# Fitting a minibinder to a fumarate and nitrate reduction regulator

A patch of oily side chains bordered by charges and exposed backbone poses a chemical problem: a binder must cover the grease without stranding the polar groups. Here that surface belongs to the fumarate and nitrate reduction regulatory protein of Methylobacteriaceae. Everything said below about structures and binding comes from computation, not measurement.

The target sequence, possibly a single domain: MAGLVRTLTRFTALTEAEQRAIQDLSVRPRVVAAGADLVRAGDAPAQCCLVVDGWLCRYRLLSGGRRQILGLYLPGDVPDLQNLHLPVREDGLAALTKATVILIPHDKLRALTAAFPNLATALWCSTLVDAGIQRAWLVGLGRRSAHERVGHLICELYLRLAAIGLAADHRCQFPLTQTCLADTLGVTSVHINRTFKAMRKQELLTLRRNVLTIHAWDALVYASGFDPGYLHLAR

The starting 70-residue minibinder: GRIRPLDDEDWRELIAKTKRSLAASQGRSRAMIRIILILLEAEDARFLAAGQKPDNPKDDSGYLNADDDN

Co-folded model of the target and the binder:
Amino acid sequence: MAGLVRTLTRFTALTEAEQRAIQDLSVRPRVVAAGADLVRAGDAPAQCCLVVDGWLCRYRLLSGGRRQILGLYLPGDVPDLQNLHLPVREDGLAALTKATVILIPHDKLRALTAAFPNLATALWCSTLVDAGIQRAWLVGLGRRSAHERVGHLICELYLRLAAIGLAADHRCQFPLTQTCLADTLGVTSVHINRTFKAMRKQELLTLRRNVLTIHAWDALVYASGFDPGYLHLAR
Amino acid sequence: GRIRPLDDEDWRELIAKTKRSLAASQGRSRAMIRIILILLEAEDARFLAAGQKPDNPKDDSGYLNADDDN
Repeated sequence: MAGLVRTLTRFTALTEAEQRAIQDLSVRPRVVAAGADLVRAGDAPAQCCLVVDGWLCRYRLLSGGRRQILGLYLPGDVPDLQNLHLPVREDGLAALTKATVILIPHDKLRALTAAFPNLATALWCSTLVDAGIQRAWLVGLGRRSAHERVGHLICELYLRLAAIGLAADHRCQFPLTQTCLADTLGVTSVHINRTFKAMRKQELLTLRRNVLTIHAWDALVYASGFDPGYLHLAR
Repeated sequence: GRIRPLDDEDWRELIAKTKRSLAASQGRSRAMIRIILILLEAEDARFLAAGQKPDNPKDDSGYLNADDDN
């Protein structure tokens, strides 16, 4: 069993030529303070951001000072990949936690993807999955209750964290604030707090000291209507 | 600052964390974590090679050599 699993994971590894080209990018990681903007709406950056550690968000500011979070991004994500081909951003990109990112100049990324079509396809699929996540959030904002939206987001983020090795045994670090969750889910911070309290009483999950524990995965999936298909994680 | 280079302890911890993440990752996400590790290890190796040059004013590059000042 262990030997077969190890073989399958190595078989999906990059080719030697791909690895060498990535090594030769000569790009350096940077630490970004929690709350700092990496890109603001209207900017035309010349580089893409690869998340190495921590959490980033895509957001838009509305009149009256309200914020809508349009995407949450984790290690391995490139939340601004569209700027490789579309020069102006419509939304901001900010660190939600202290984060580490690698900034890859567009010319280097274009050269890499031109030389290695499989890398270009992998990045394109990441963008398609991100669009699917955004559509799933849109369904929630339009048609789900706040309780359903919280449960759905928790299930999604758990699976996304597990896919990058940052969640197991239905437990993970979950450093999102009530304000961040409110801005993501289109409700008040008070409503978020009330919803977490209700879910704790129902023995669905607890969040303590930034550790999320999901006690009843199947019940949470059922209560939120979560279907992981749009994440394409098993492939 | 708001955006700063990593120090030596941050480097060691980041590489170790990325290796643990890679070992437990899967699918397309595993490929991206592997890319991160390749980038980190390659830059770490270049940093060590650059740090062997005496009288090199490398401290202003935005990336610090690990033990140059120690």

The binder has an N-terminal loop, two helices and a long tail. Each variant is built on, and compared with, the current lead, initially this starting design.

## S61P

What does proline do in the tail? S61P is predicted to be harmless. Neither residue keeps steady contact with the target, and the lead stays.

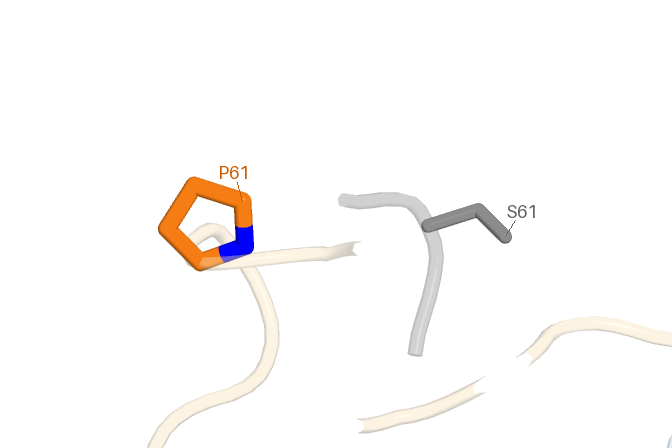
S61P, with the old binder laid onto the new pose; close-ups show old side chains in gray, new ones in orange and target residues, when near enough, in blue. In every panel, a dashed line is a polar contact in that particular model; only those that persist from model to model count as bonds in the text.

## R4M/S25W/A42N/E43Y

How do replacements spread across the loops and second helix fare? R4M/S25W/A42N/E43Y is a far poorer predicted binder, with no reliable pose. In the lead, binder R4 pairs backbones with target V31, S25 touches target I164, A42 meets target Q23, and E43 forms a salt bridge with target R28. Tyrosine cannot supply that charge and tryptophan may crowd its site, but neither can be singled out.

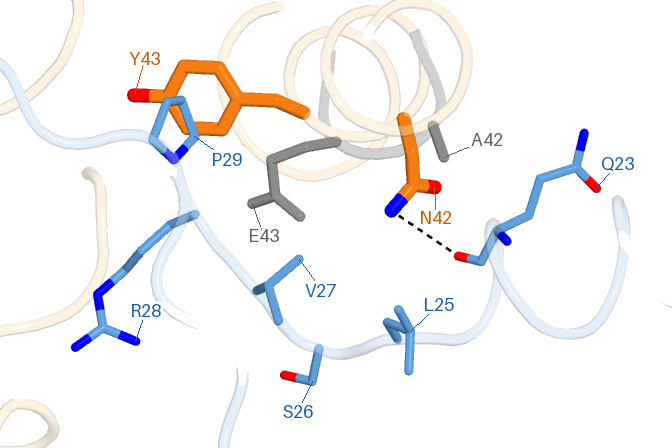
E43Y and A42N beside target Q23, S26, R28 and P29.

## R2P/Q26S/R46K/G62S

Does exchanging mostly polar residues matter? R2P/Q26S/R46K/G62S makes no predicted difference and is not kept. Binder positions 2 and 26 retain backbone hydrogen bonds to target A33 and A163, which probably explains their tolerance. Binder K46 hydrogen-bonds to target S26, where arginine reached the backbone of target Q23. Position 62 stays clear of the interface.

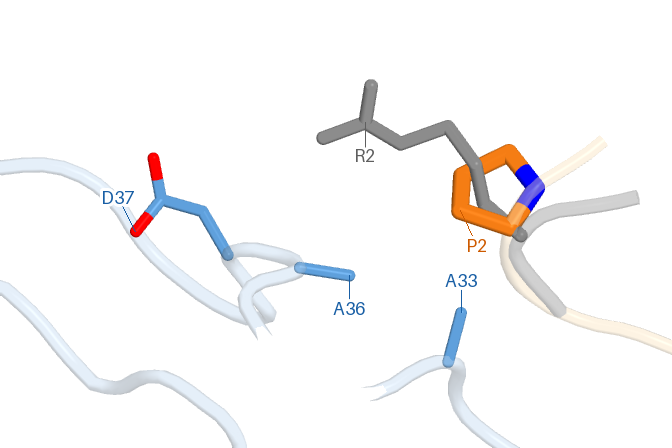
R2P near target A33, A36 and D37.

## Q52N

What about a shorter amide in the tail? Q52N is neutral in silico, leaving the lead unchanged. Neither side chain engages the target, although binder A31 picks up a contact with target T12.

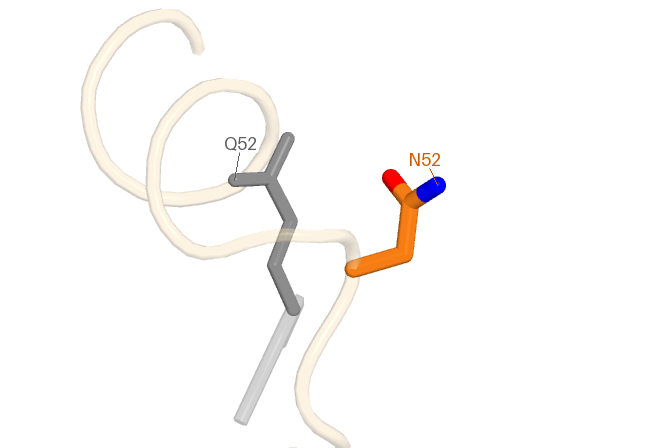
Q52N, with the old binder laid onto the new pose and no target residue nearby.

## R30Q/L39V/E43F/G62D

How does reworking the second helix and tail turn out? R30Q/L39V/E43F/G62D is a predicted loss and is dropped. Binder V39 keeps target V27 and I102 but loses leucine's reach to I22 and L25. Binder F43 lies against target R28 and P29 without the salt bridge, and binder R46 loses its hydrogen bond to target Q23. Binder Q30 only grazes target T12, and D62 makes no lasting contact. The missing polar interactions may matter, but no cause is isolated.

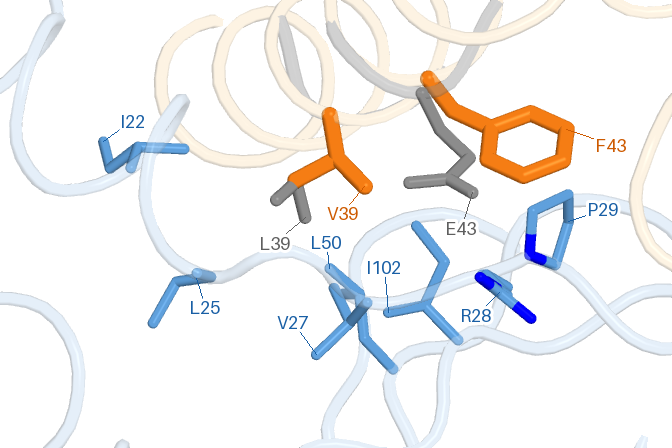
L39V and E43F among target I22, L25, V27, R28, P29 and I102.

## W11Y/R34H/Q52N/S61P

What happens when both helices and the tail change together? W11Y/R34H/Q52N/S61P is a better predicted binder and becomes the current lead. Binder Y11 rests on target P29 as tryptophan did, a natural pairing of rings, and H34 takes over arginine's contact with target L14. Binder I35 now reaches that leucine too, while binder A24 eases off target G165. The tail replacements, still away from the target, were each neutral alone. That points toward the helix replacements or the combination, without crediting any one.

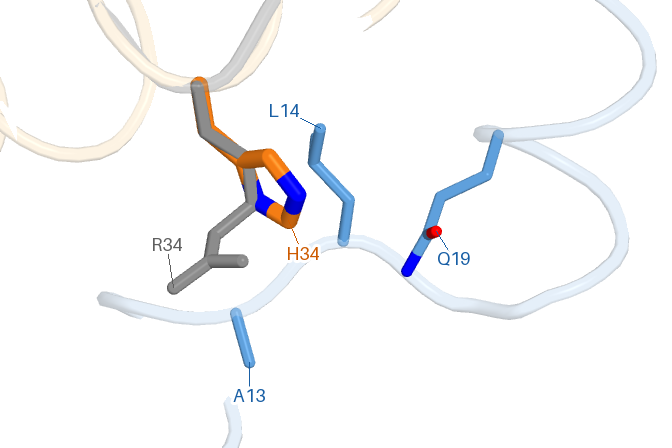
R34H beside target A13, L14 and Q19.

## A24L/I36W/L39K/A66M

Is there room for larger side chains? A24L/I36W/L39K/A66M underperforms badly in silico, and no pose can be trusted. In the lead, binder I36 sits on target L50 and V52, and L39 on target I22, L25, V27 and I102. A bulky ring and a charge plausibly disrupt this hydrophobic patch. Binder A24 only brushed the target and A66 had no steady contact, though their replacements cannot be cleared.

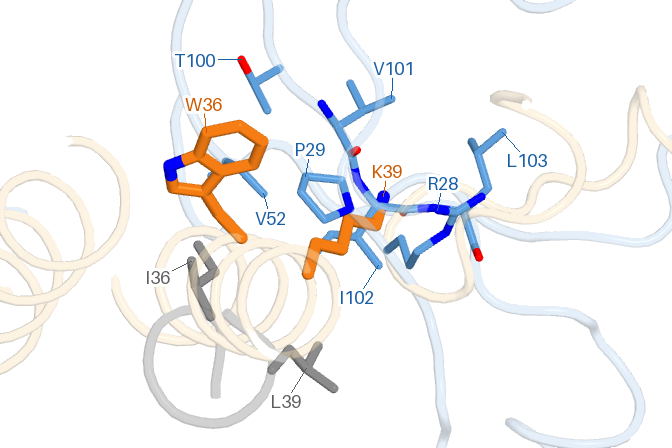
L39K and I36W, laid onto the earlier design's pose, near target P29, V52 and I102.

## I3V/P5L/S29T/L39A

And a set of uncharged swaps? I3V/P5L/S29T/L39A is predicted to be harmless but is not adopted. Binder V3 loses its hold on the target's R30–V32 strand, L5 skims target V31 as proline did, and T29 loosens against target A163. Binder A39 scarcely reaches the hydrophobic patch, while binder R28 gains target A122 and C125, perhaps compensating. Since alanine is tolerated here, reduced size at position 39 is a weak explanation for the earlier L39V variant's predicted loss.

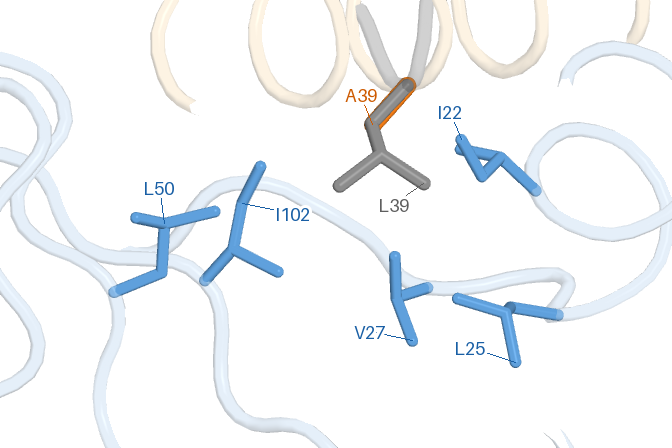
L39A facing target I22, L25, V27, L50 and I102.

## L64P

Does a proline further along the tail change anything? L64P leaves predicted binding about level, so the lead stands. Neither residue holds onto the target, though binder R28 loses a hydrogen bond to the backbone of target L231.

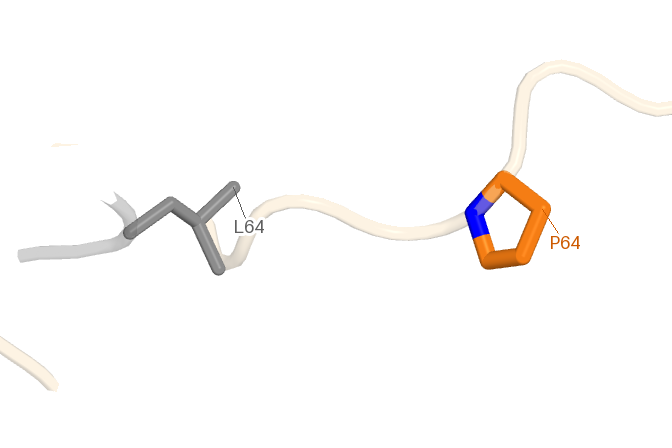
L64P, with the old binder laid onto the new pose and no target residue nearby.

## F47Y

What does an added hydroxyl on the second helix do? F47Y brings neither predicted gain nor loss and is set aside. Neither ring has a steady target partner.

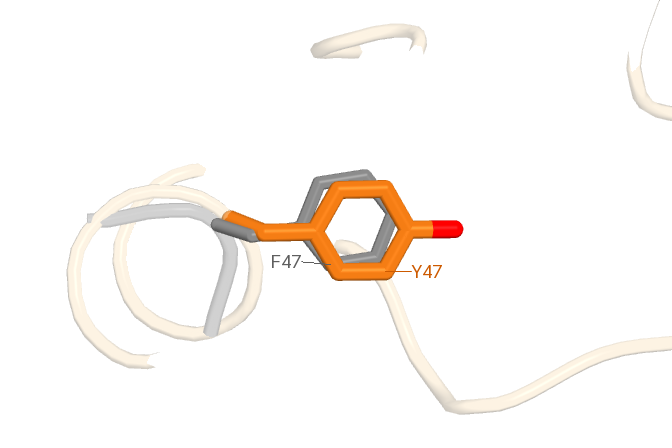
F47Y, with no target residue close enough to draw.

## D44Y

How about trading an acid for an aromatic on that helix? D44Y outperforms the lead in silico and replaces it. Neither residue contacts the target steadily, so the effect appears indirect. Binder R2 regains target A33 and A36, and L6 adds target R30. Meanwhile binder L14, L40 and E43 lose packing against target V52, P29 and R28, respectively. These mixed shifts do not clearly explain the result.

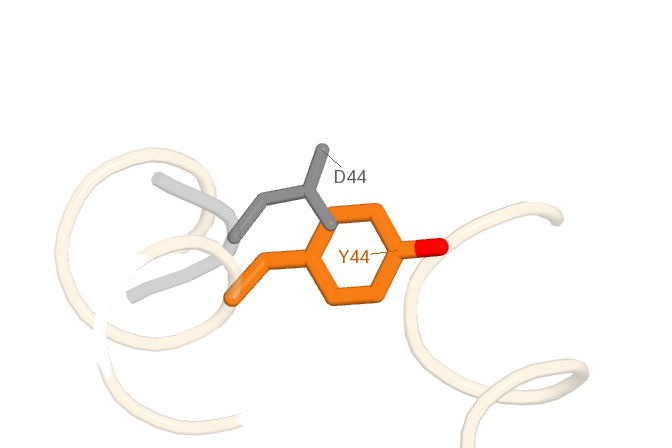
D44Y, with no target residue close enough to draw.

## R2L/L14F/R30E/L40N

What follows from changing charge, size and polarity at once? R2L/L14F/R30E/L40N is predicted to be very harmful, leaving no dependable pose. In the lead, binder R2 hydrogen-bonds to target A33 and A34, L14 meets target D53 and T100, R30 lies on target F11, and L40 on target I102. Position 2 has already accepted proline, so suspicion falls more on crowding at 14, charge reversal at 30 or lost hydrophobicity at 40.

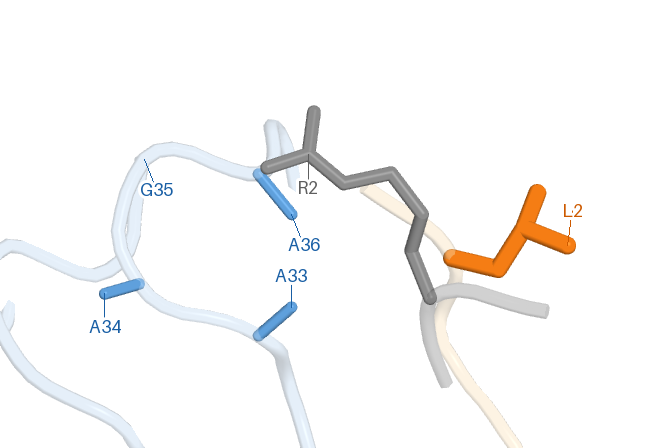
R2L beside target A33, A34, G35 and A36.

## R2F/I3M/K17R/I38V

Can an aromatic near the N-terminus accompany milder swaps? R2F/I3M/K17R/I38V performs about like the lead in silico and is not carried forward. Binder F2 keeps the backbone bond to target A33, and M3 extends its packing to target L38. Binder R17 preserves the salt bridge to target D53, while V38 retains target I22 and Q23 but loses Q19. The main chemistry survives, which probably explains the tie.

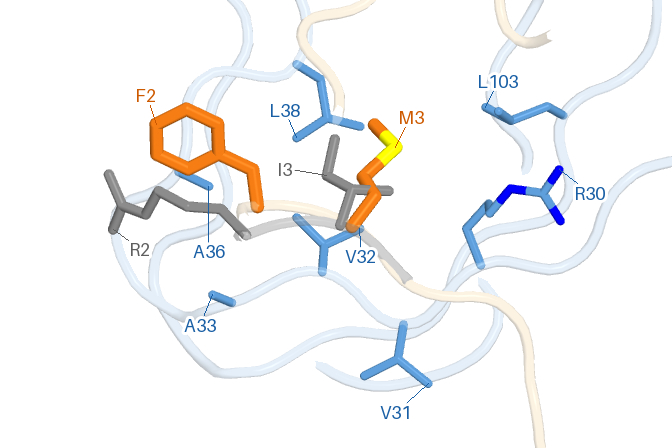
R2F and I3M along target R30–A33, A36 and L38.

## P57N

What if the tail gives up a proline? P57N is predicted to be harmless, and the lead remains. Both residues merely graze target R30. Binder Y63 loses packing on target Q47 and L103, suggesting those contacts are dispensable.

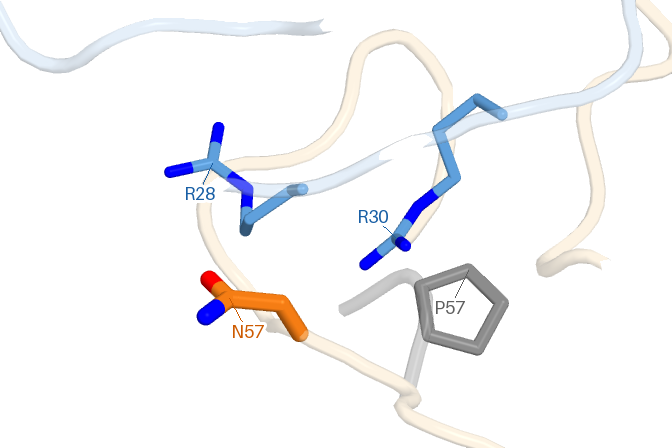
P57N near target R28 and R30.

## I3Y/S25W/A42S/D59Y

How do added aromatics and a serine fare? I3Y/S25W/A42S/D59Y is a large predicted loss and is discarded. Binder Y3 reaches further, to target L38 and L103, but R2 shifts from target A33 and A36 to D37 and L38. Binder W25 gives up target I164, and neighboring Q26 loses its backbone bond to target A163. Binder S42 still meets target Q23, while Y59 loses the hydrogen bond to target R28. S25W has now appeared in two heavy predicted losses, but always alongside other changes, including one at position 42.

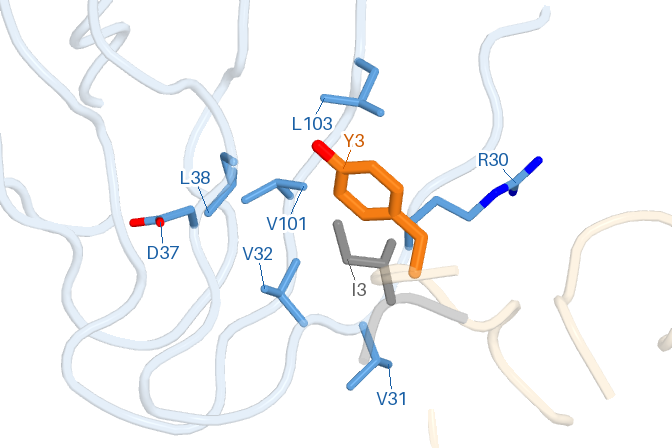
I3Y among target R30, V32, D37, L38 and L103.

## P57A

Does alanine behave differently from proline in the tail? P57A is a predicted tie and is not kept. The faint contact with target R30 disappears, as does binder D60's salt bridge to it, at no evident cost.

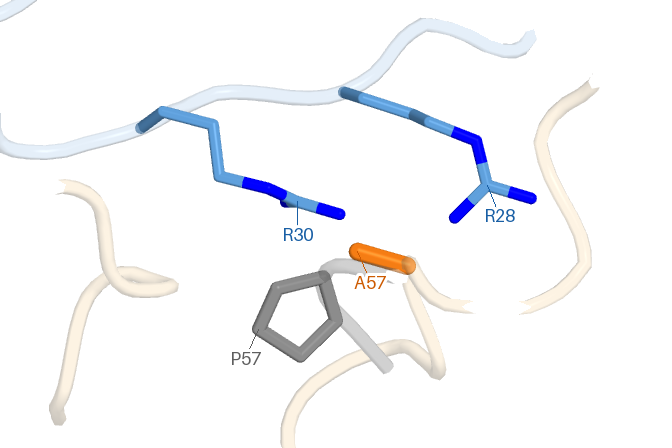
P57A near target R28 and R30.

## What this target wants

The best design carries W11Y/R34H/D44Y/Q52N/S61P and is a better predicted binder than the start, with a confidently modelled interface.

Its sequence: GRIRPLDDEDYRELIAKTKRSLAASQGRSRAMIHIILILLEAEYARFLAAGNKPDNPKDDPGYLNADDDN

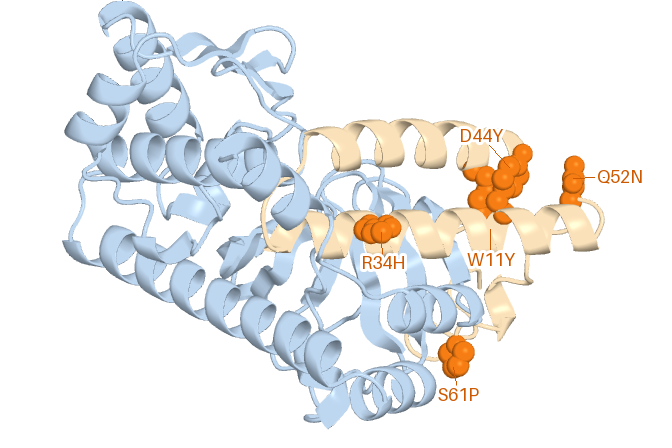
The final complex, with the target pale blue, the binder pale orange and side chains that differ from the start as orange spheres.

The predictions favor a hydrophobic face on the second helix. Binder M32, I33, I35, I36, I38, L39 and L40 cover target residues including I22, L50, V52, P75, I102 and L123. Smaller nonpolar residues can be tolerated at 38 and 39.

Around that face, the models favor backbone pairing from binder positions 2, 4 and 26 to target V31, A33 and A163, with side-chain freedom at 2 and 26. They also favor a positive residue at binder 17 for target D53, an aromatic at 11 against target P29, and histidine at 34 as part of the improved combination. Tyrosine at 44 is the only individually isolated predicted gain. The tail accepts many replacements, although binder D59, D60 and Y63 do touch the target.

The patterns to avoid all come from combined replacements, so they remain inferences: bulk at binder 14, 25 or 36, charge or polarity at 39 and 40, polar residues at 42, aromatics in place of E43, and removal of the positive charge at 30.